# Interface mutations in a minibinder against a Rothia SRPBCC domain-containing protein

The target was an SRPBCC domain-containing protein from Rothia, represented by this sequence: MSSLFSHQIDETPAPETVAPPESRTGLWIESELSPAELWQAFTEYTHLWWSVDLRSSHEAHVEIGDELLIEETAEGELQPLAQVVHLVPLDVVAVQPLEGVLNGAFDGGLSFTFDEEDERSIVEISSDVIKPQDIEPDAELGVFEHDKDAAQQLLGSFARFIGTEVKEG

The starting design was a minibinder of 83 residues: SKKRIERMIEKIDNASPEEAGEQPPGMRDILVKAAEKFVALGGNLSFLAWEKLLLSEAKEEEDKKWIEENDKFVFNLWEILSQ

Backbone model:
Amino acid sequence: MSSLFSHQIDETPAPETVAPPESRTGLWIESELSPAELWQAFTEYTHLWWSVDLRSSHEAHVEIGDELLIEETAEGELQPLAQVVHLVPLDVVAVQPLEGVLNGAFDGGLSFTFDEEDERSIVEISSDVIKPQDIEPDAELGVFEHDKDAAQQLLGSFARFIGTEVKEG
Amino acid sequence: SKKRIERMIEKIDNASPEEAGEQPPGMRDILVKAAEKFVALGGNLSFLAWEKLLLSEAKEEEDKKWIEENDKFVFNLWEILSQ
């Protein structure tokens, strides 16, 4: 499922689940859109739904490229916002914000993981993807600490775009 | 209600060339008709539902092309209708 652990960025989701998940541990949304529709809305309409507070102006637009999360400003200039670390269709969009962009709202990586549960499509935002070696040994991965408001605002913009609301577990 | 549609029409009529390209003939009527349906359905639908309503009212390829090419302006209209 998740690539949260220092040893497991690699291959398959860990097969072992000690207990069934009863709730999400972070910020997430559920949608009745199909997984393909949700992915398309997220990746192809980014320029519409991306939070206004996390771009240079209302007229600017943000796009998820193959290698960069990039903003085209109102003046037409291209400004990189983050390096794309993982872009796996229907599964994950993970980025590492560049220094001094996105209003400094995110210190670490920013990951959107897509899943399906009980016939509903899910996307969850988390902070645990980019520097496994920098994660404190006892830290609970996948949960925002001080950048939760920005994460909630960003996922909330997408939630409103597709007609749902952010949940918190 | 009708106030939201009137605000939308004002936005359409006052749009600068930077905000939207030249409208094909009849586009204003398409926008109004879709807005009436949007409001009749509760006025709290997603952008995707708004876009579907617009595309269902647009019968000509030129009209569909304008809607697709001016998606930011169409999004701004959705924001007005969703207030």
């Amino acid at each position: 499922m998740s690539s949260l652990f220092s040893h497991q960025i690699d291959e398959t989701p860990a097969p072992e689940t000690v207990a069934p998940p009863e709730s999400r541990t972070g910020l997430w949304i559920e949608s009745e859109l199909s997984p393909a529709e949700l992915w398309q809305a997220f990746t192809e309409y980014t320029h519409l739904w991306w939070s206004v507070d996390l771009r240079s102006s209302h007229e600017a637009h943000v796009e998820i490229g193959d290698e960069l999360l990039i903003e085209e400003t109102a003046e037409g200039e291209l400004q990189p916002l983050a390096q794309v670390v993982h872009l796996v269709p229907l599964d994950v969009v993970a980025v590492q914000p560049l220094e001094g962009v996105l209003n400094g709202a995110f210190d670490g990586g920013l990951s959107f993981t897509f899943d399906e549960e009980d016939e509903r499509s899910i996307v969850e935002i988390s902070s645990d993807v980019i520097k496994p070696q920098d994660i404190e040994p006892d830290a609970e991965l996948g949960v925002f600490e001080h950048d939760k408001d920005a994460a909630q605002q960003l996922l909330g913009s997408f939630a409103r775009f597709i007609g749902t609301e952010v949940k918190e577990g | 209600s009708k106030k939201r549609i009137e605000r939308m029409i004002e936005k359409i009529d006052n749009a600068s060339p930077e905000e939207a390209g030249e409208q094909p003939p009849g586009m204003r009527d398409i926008l109004v008709k879709a807005a009436e349906k949007f409001v009749a359905l509760g006025g709290n639908l997603s952008f995707l539902a708004w876009e579907k309503l617009l595309l269902s009212e647009a019968k000509e390829e030129e009209d569909k092309k304008w809607i697709e090419e001016n998606d930011k302006f169409v999004f701004n209209l959705w924001e007005i209708l969703s207030q």

The site on the target comprised the helical residues A41, Y45, H47, L48, R160, F161 and I162, together with H61 on a strand and L33 and G163 in loops. All structures and outcomes were computed rather than measured, so every effect on binding is a prediction.

The starting binder met this largely nonpolar surface with S46 in a loop, F47 and L48 in helix 3, and D71, K72, F75 and W78 in helix 5. Both chains had a leucine at position 48, distinguished here as target L48 and binder L48. Each mutant was made from the running best, initially the starting design, and compared with it.

(1) The mutation D71S replaced a helix 5 aspartate that hydrogen-bonded to target H47 and rested against target L48. With D71S, the binder was expected to bind less tightly, and the starting design was retained. The serine only grazed those residues, probably because it was too short to reach the histidine and lacked the carboxylate that made aspartate a good partner for it.

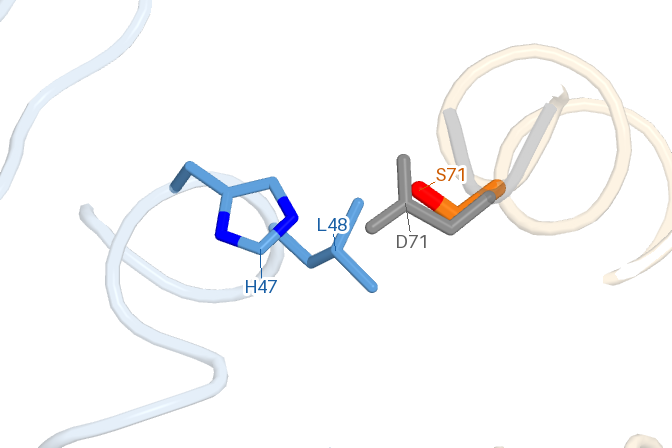
The binder mutation D71S beside target H47 and L48, with the old side chain in gray, the new one in orange and target residues in blue. Each close-up shows one of several predicted models, with close polar atoms joined by dashes; the description keeps to bonds found in a majority of the models.

(2) S46G removed the side chain of the loop residue just before helix 3, which had lain against target I162. This mutant looked like a far better binder in the model and became the running best. Glycine made only glancing contact with target R160, F161, I162 and G163, so added packing did not explain the gain. Its small size and backbone freedom may have let the loop settle against this stretch without strain.

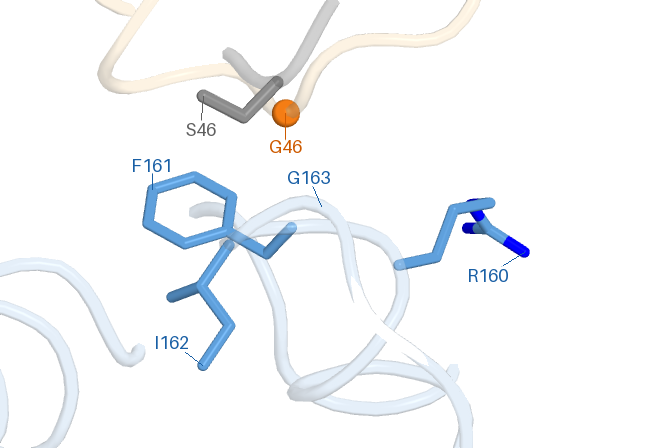
The binder mutation S46G with target R160, F161, I162 and G163.

(3) G46P and K72R were introduced together. The glycine had skimmed target residues R160 to G163, while K72 in helix 5 leaned on target L48, hydrogen-bonded to the backbone of target H58 and lay near the like charge of target R55. Checked in silico, the pair amounted to a large downgrade and was discarded. Proline pressed against target I162, and arginine bonded to the backbone of target H47 while remaining against target L48 and near R55. A stiffened loop was a plausible cause, although neither mutation was tested alone.

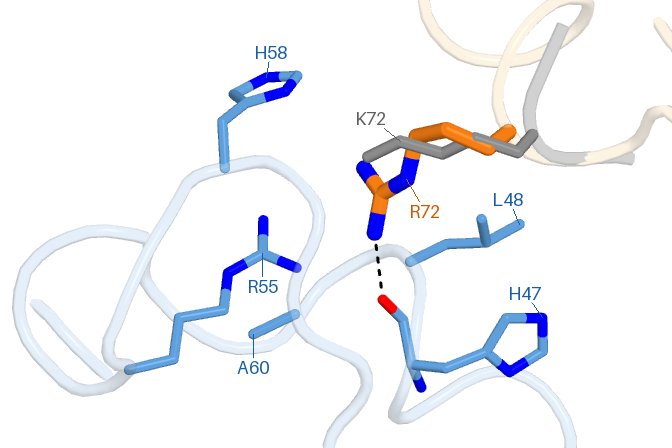
The binder mutation K72R with target H47, L48, R55, H58 and A60.

(4) F47M altered a helix 3 residue whose ring lay against target Y45, L48 and F161, and whose backbone hydrogen-bonded to that of F161. The mutant was dropped, as it was predicted to bind much worse. Methionine preserved both the backbone bond and the packing with target F161 but lost target Y45 and L48. A flexible, slender side chain apparently could not span this hydrophobic patch as the flat ring had.

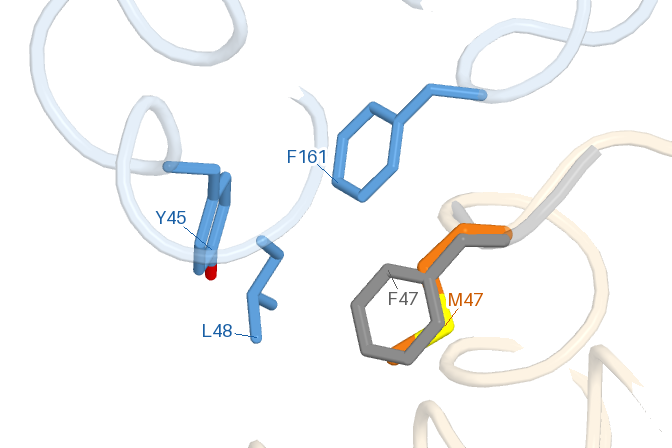
The binder mutation F47M with target Y45, L48 and F161.

(5) S56E changed a helix 3 residue with no lasting target contact, and K72I simultaneously replaced the lysine that touched target L48, bonded to the H58 backbone and sat near R55. As a result, predicted affinity increased, and both mutations were carried forward in the new running best. E56 likewise made no lasting contact, whereas I72 exchanged the lysine's contacts for packing against target H61. Relief of charge repulsion and a new nonpolar contact offered a likely explanation, but a contribution from S56E could not be excluded.

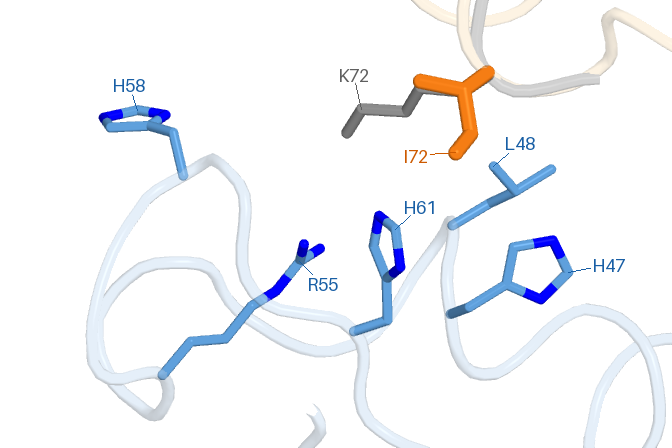
The binder mutation K72I with target H47, L48, R55, H58 and H61.

(6) R7K exchanged one basic residue for another in helix 1, at a position that did not engage the target. With this mutation, the binder was expected to bind about as tightly as before, and the running best was unchanged. The lysine also stayed clear of the target, consistent with a conservative change outside the interface.

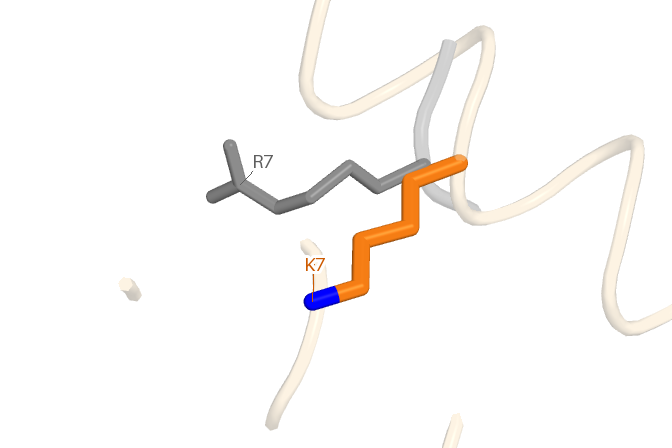
The binder mutation R7K, with no target residue near enough to be drawn.

(7) D71F put an aromatic ring in place of the aspartate that bonded to target H47 and touched target L48. The modelled mutant looked like a far worse binder than the running best and was set aside. Phenylalanine packed against target Y45, H47 and L48 but could not form the hydrogen bond. Elsewhere, binder F47 parted from target L48, binder E51 lost a hydrogen bond to target Y45, and binder I72 left target H61. The ring seemed to have made room for itself at the expense of the surrounding interface.

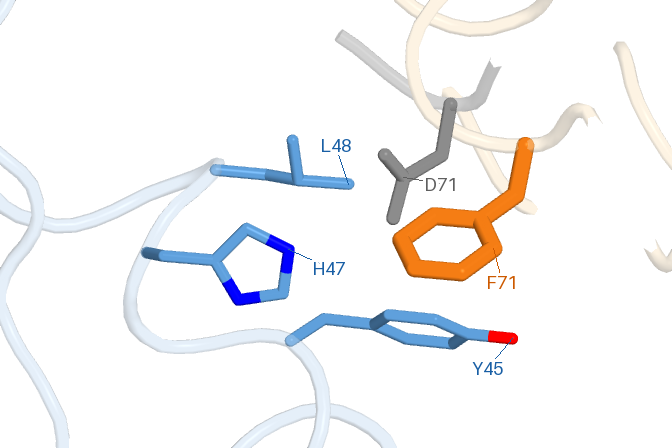
The binder mutation D71F with target Y45, H47 and L48.

(8) I72S and E79S both fell in helix 5, where the isoleucine rested on target H61 and the glutamate just reached target R160. In silico, the combination proved a downgrade and was not kept. S72 merely brushed target H47, L48 and H61, and S79 had no persistent contact. Since serine, like isoleucine, is uncharged, the result suggested that nonpolar bulk at position 72 was useful in itself, though E79S may have shared responsibility.

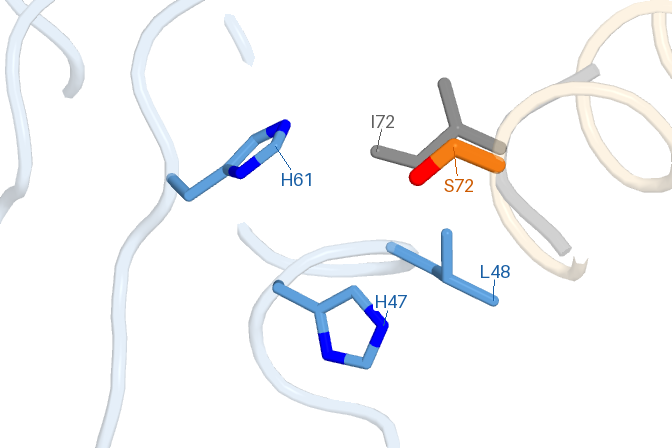
The binder mutation I72S with target H47, L48 and H61.

(9) D71Y and F75Y placed two tyrosines in helix 5. D71 had bonded to target H47 and touched target L48, and F75 had lain against target L48 and F161. This mutant was rejected, its computed binding being far poorer. Y71 hydrogen-bonded to target H47 and packed against it and target L48, while Y75 kept its packing and added a bond to the target L48 backbone. However, binder F47, E51 and I72 lost the same contacts as with D71F. That parallel pointed to crowding at position 71 and left the separate effect of F75Y unknown.

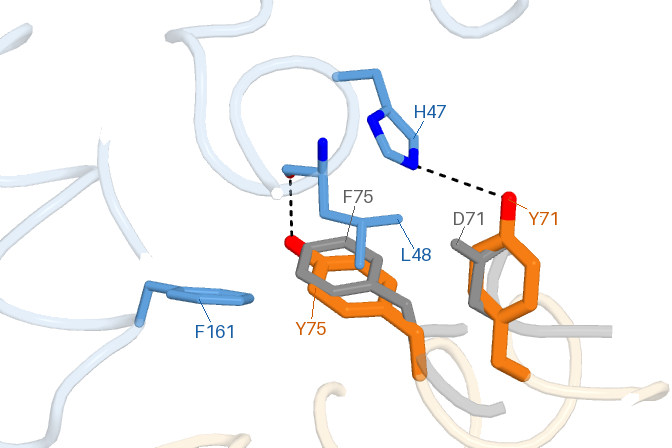
The binder mutations F75Y and D71Y with target H47, L48 and F161.

(10) E68K reversed the charge of a helix 4 residue that had no stable contact with the target. Predicted affinity held roughly level, and the mutation was not adopted. The lysine found no partner on the target either, which suggested that charge at this position mattered little.

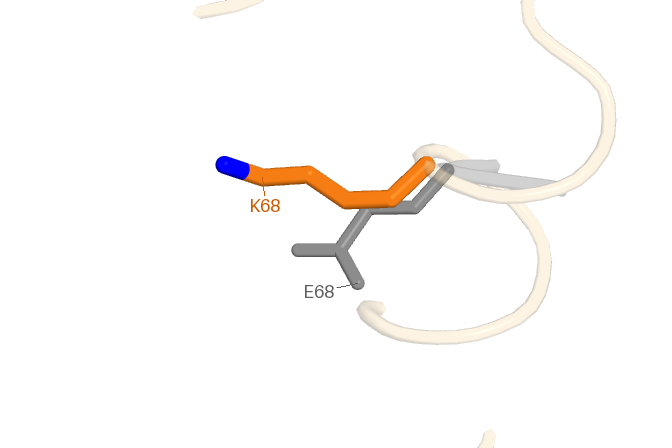
The binder mutation E68K, with no target residue close enough to be shown.

(11) L53I substituted an isomeric side chain at a helix 3 position outside the contact surface. With L53I, the binder was expected to bind about as tightly, so the running best stood. Isoleucine also made no sustained contact with the target and presumably filled much the same role within the binder.

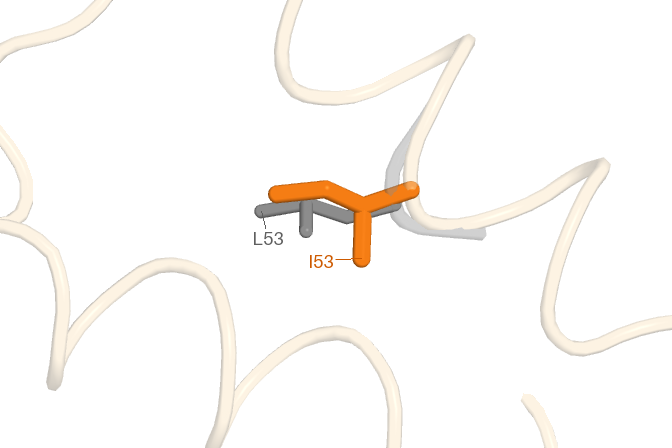
The binder mutation L53I, with no target residue within drawing range.

(12) F47Y was combined with E79F. In the running best, F47 lay against target L48 and F161 and shared a backbone hydrogen bond with F161, while E79 grazed target R160. The mutant looked like a worse binder in the model and was not carried forward. Tyrosine kept the phenylalanine's interactions and also reached target Y45, but F79 had no lasting contact and binder L48 slipped off target F161. The added hydroxyl may have shifted helix 3, although the contacts did not establish which mutation was responsible.

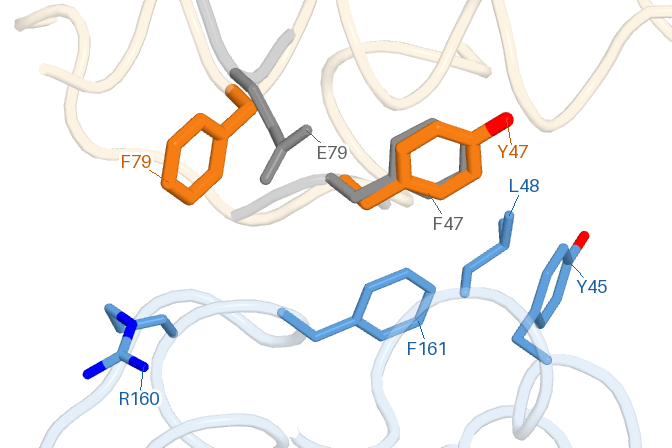
The binder mutations F47Y and E79F with target Y45, L48, R160 and F161.

(13) F47I and L48F changed adjacent residues of helix 3. Binder F47 had packed against target L48 and F161 and bonded to the F161 backbone, and binder L48 had touched target Y45 and F161. Evaluated computationally, the pair was a severe downgrade and was discarded. The binder adopted a different pose, in which I47 had no steady partner and F48 lay against target R160. The original fit probably depended on the shape at each position, since merely retaining an aromatic and an aliphatic residue did not preserve it.

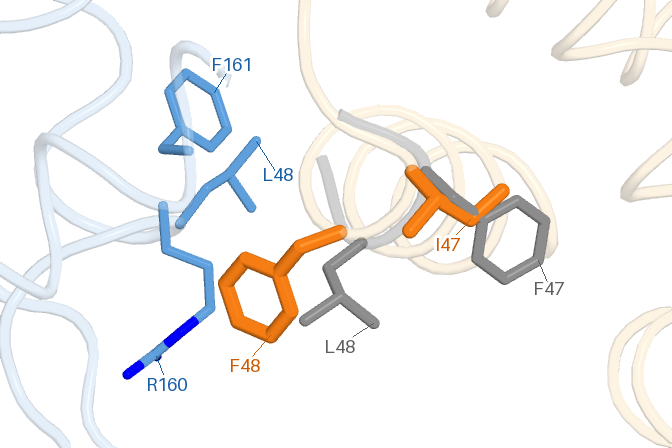
The binder mutations L48F and F47I with target L48, R160 and F161, the old binder being laid onto the new pose.

(14) F47M was next paired with W78E, replacing both the ring that met target L48 and F161 and the helix 5 tryptophan that covered target R160 and F161. The mutant was dropped because it was predicted to bind far more weakly. The binder again sat differently on the target, and neither new residue held a contact. Removing both aromatic groups likely undermined the packing around target F161, but F47M alone had already been very costly, so the share due to W78E was uncertain.

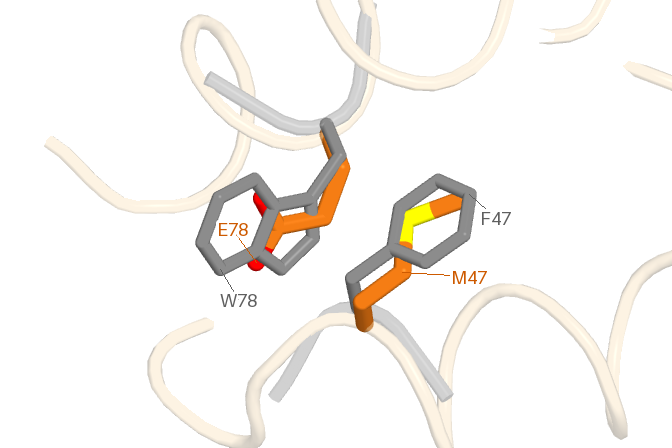
The binder mutations F47M and W78E, with the old binder laid onto the new pose and no target residue near enough to be drawn.

(15) G46F introduced a large side chain where the loop glycine lightly touched target R160 to G163. As a result, predicted affinity decreased sharply, and glycine was retained. The ring packed against target L33 and I162 and binder F47 gained target Y45, but binder L48 lost target F161. As with serine and proline, firmer contact with target I162 accompanied a poorer outcome, suggesting that the loop needed the compactness or flexibility of glycine.

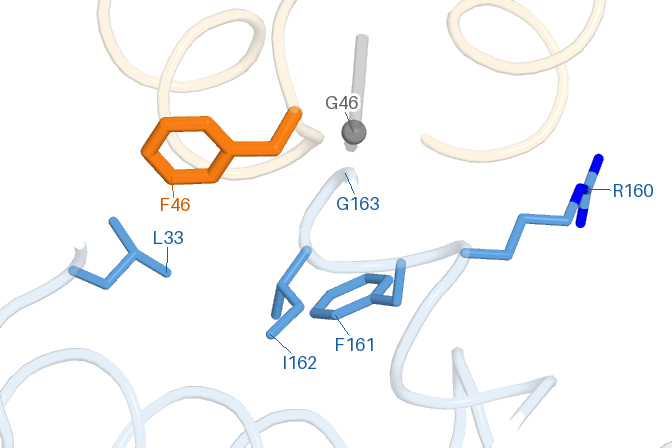
The binder mutation G46F with target L33, R160, F161, I162 and G163.

The best design overall carried S46G, S56E and K72I, had a confidently modelled interface, and was predicted to bind far better than the starting design. Its sequence was: SKKRIERMIEKIDNASPEEAGEQPPGMRDILVKAAEKFVALGGNLGFLAWEKLLLEEAKEEEDKKWIEENDIFVFNLWEILSQ

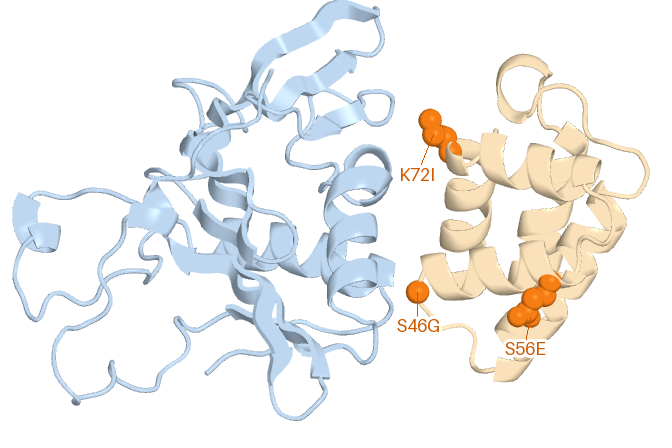
The whole final complex, with the target in pale blue, the binder in pale orange and the side chains that differ from the start as orange spheres.

Taken together, the predictions favored a binder that covered target L48 and F161 with a closely fitted hydrophobic cluster. Binder F47 and F75 lay against both residues, binder L48 against target Y45 and F161, and binder W78 against target R160 and F161. The evidence was clearest for phenylalanine at position 47, since positions 48, 75 and 78 were changed only in combination. Hydrogen bonds completed the interface, joining the backbones of binder F47 and target F161, binder E51 to target Y45, and binder D71 to target H47.

Around this cluster, the predictions favored glycine at binder position 46, a compact aspartate at 71 and, less certainly, a nonpolar residue such as isoleucine at 72, against target H61. They disfavored side chains at 46, loss of the ring at 47, a shortened or aromatic residue at 71 and, probably, positive charge near target R55, while the mutations at binder positions 7, 53 and 68 made little difference. Larger side chains that gained contacts of their own while displacing established ones were consistently predicted to weaken binding.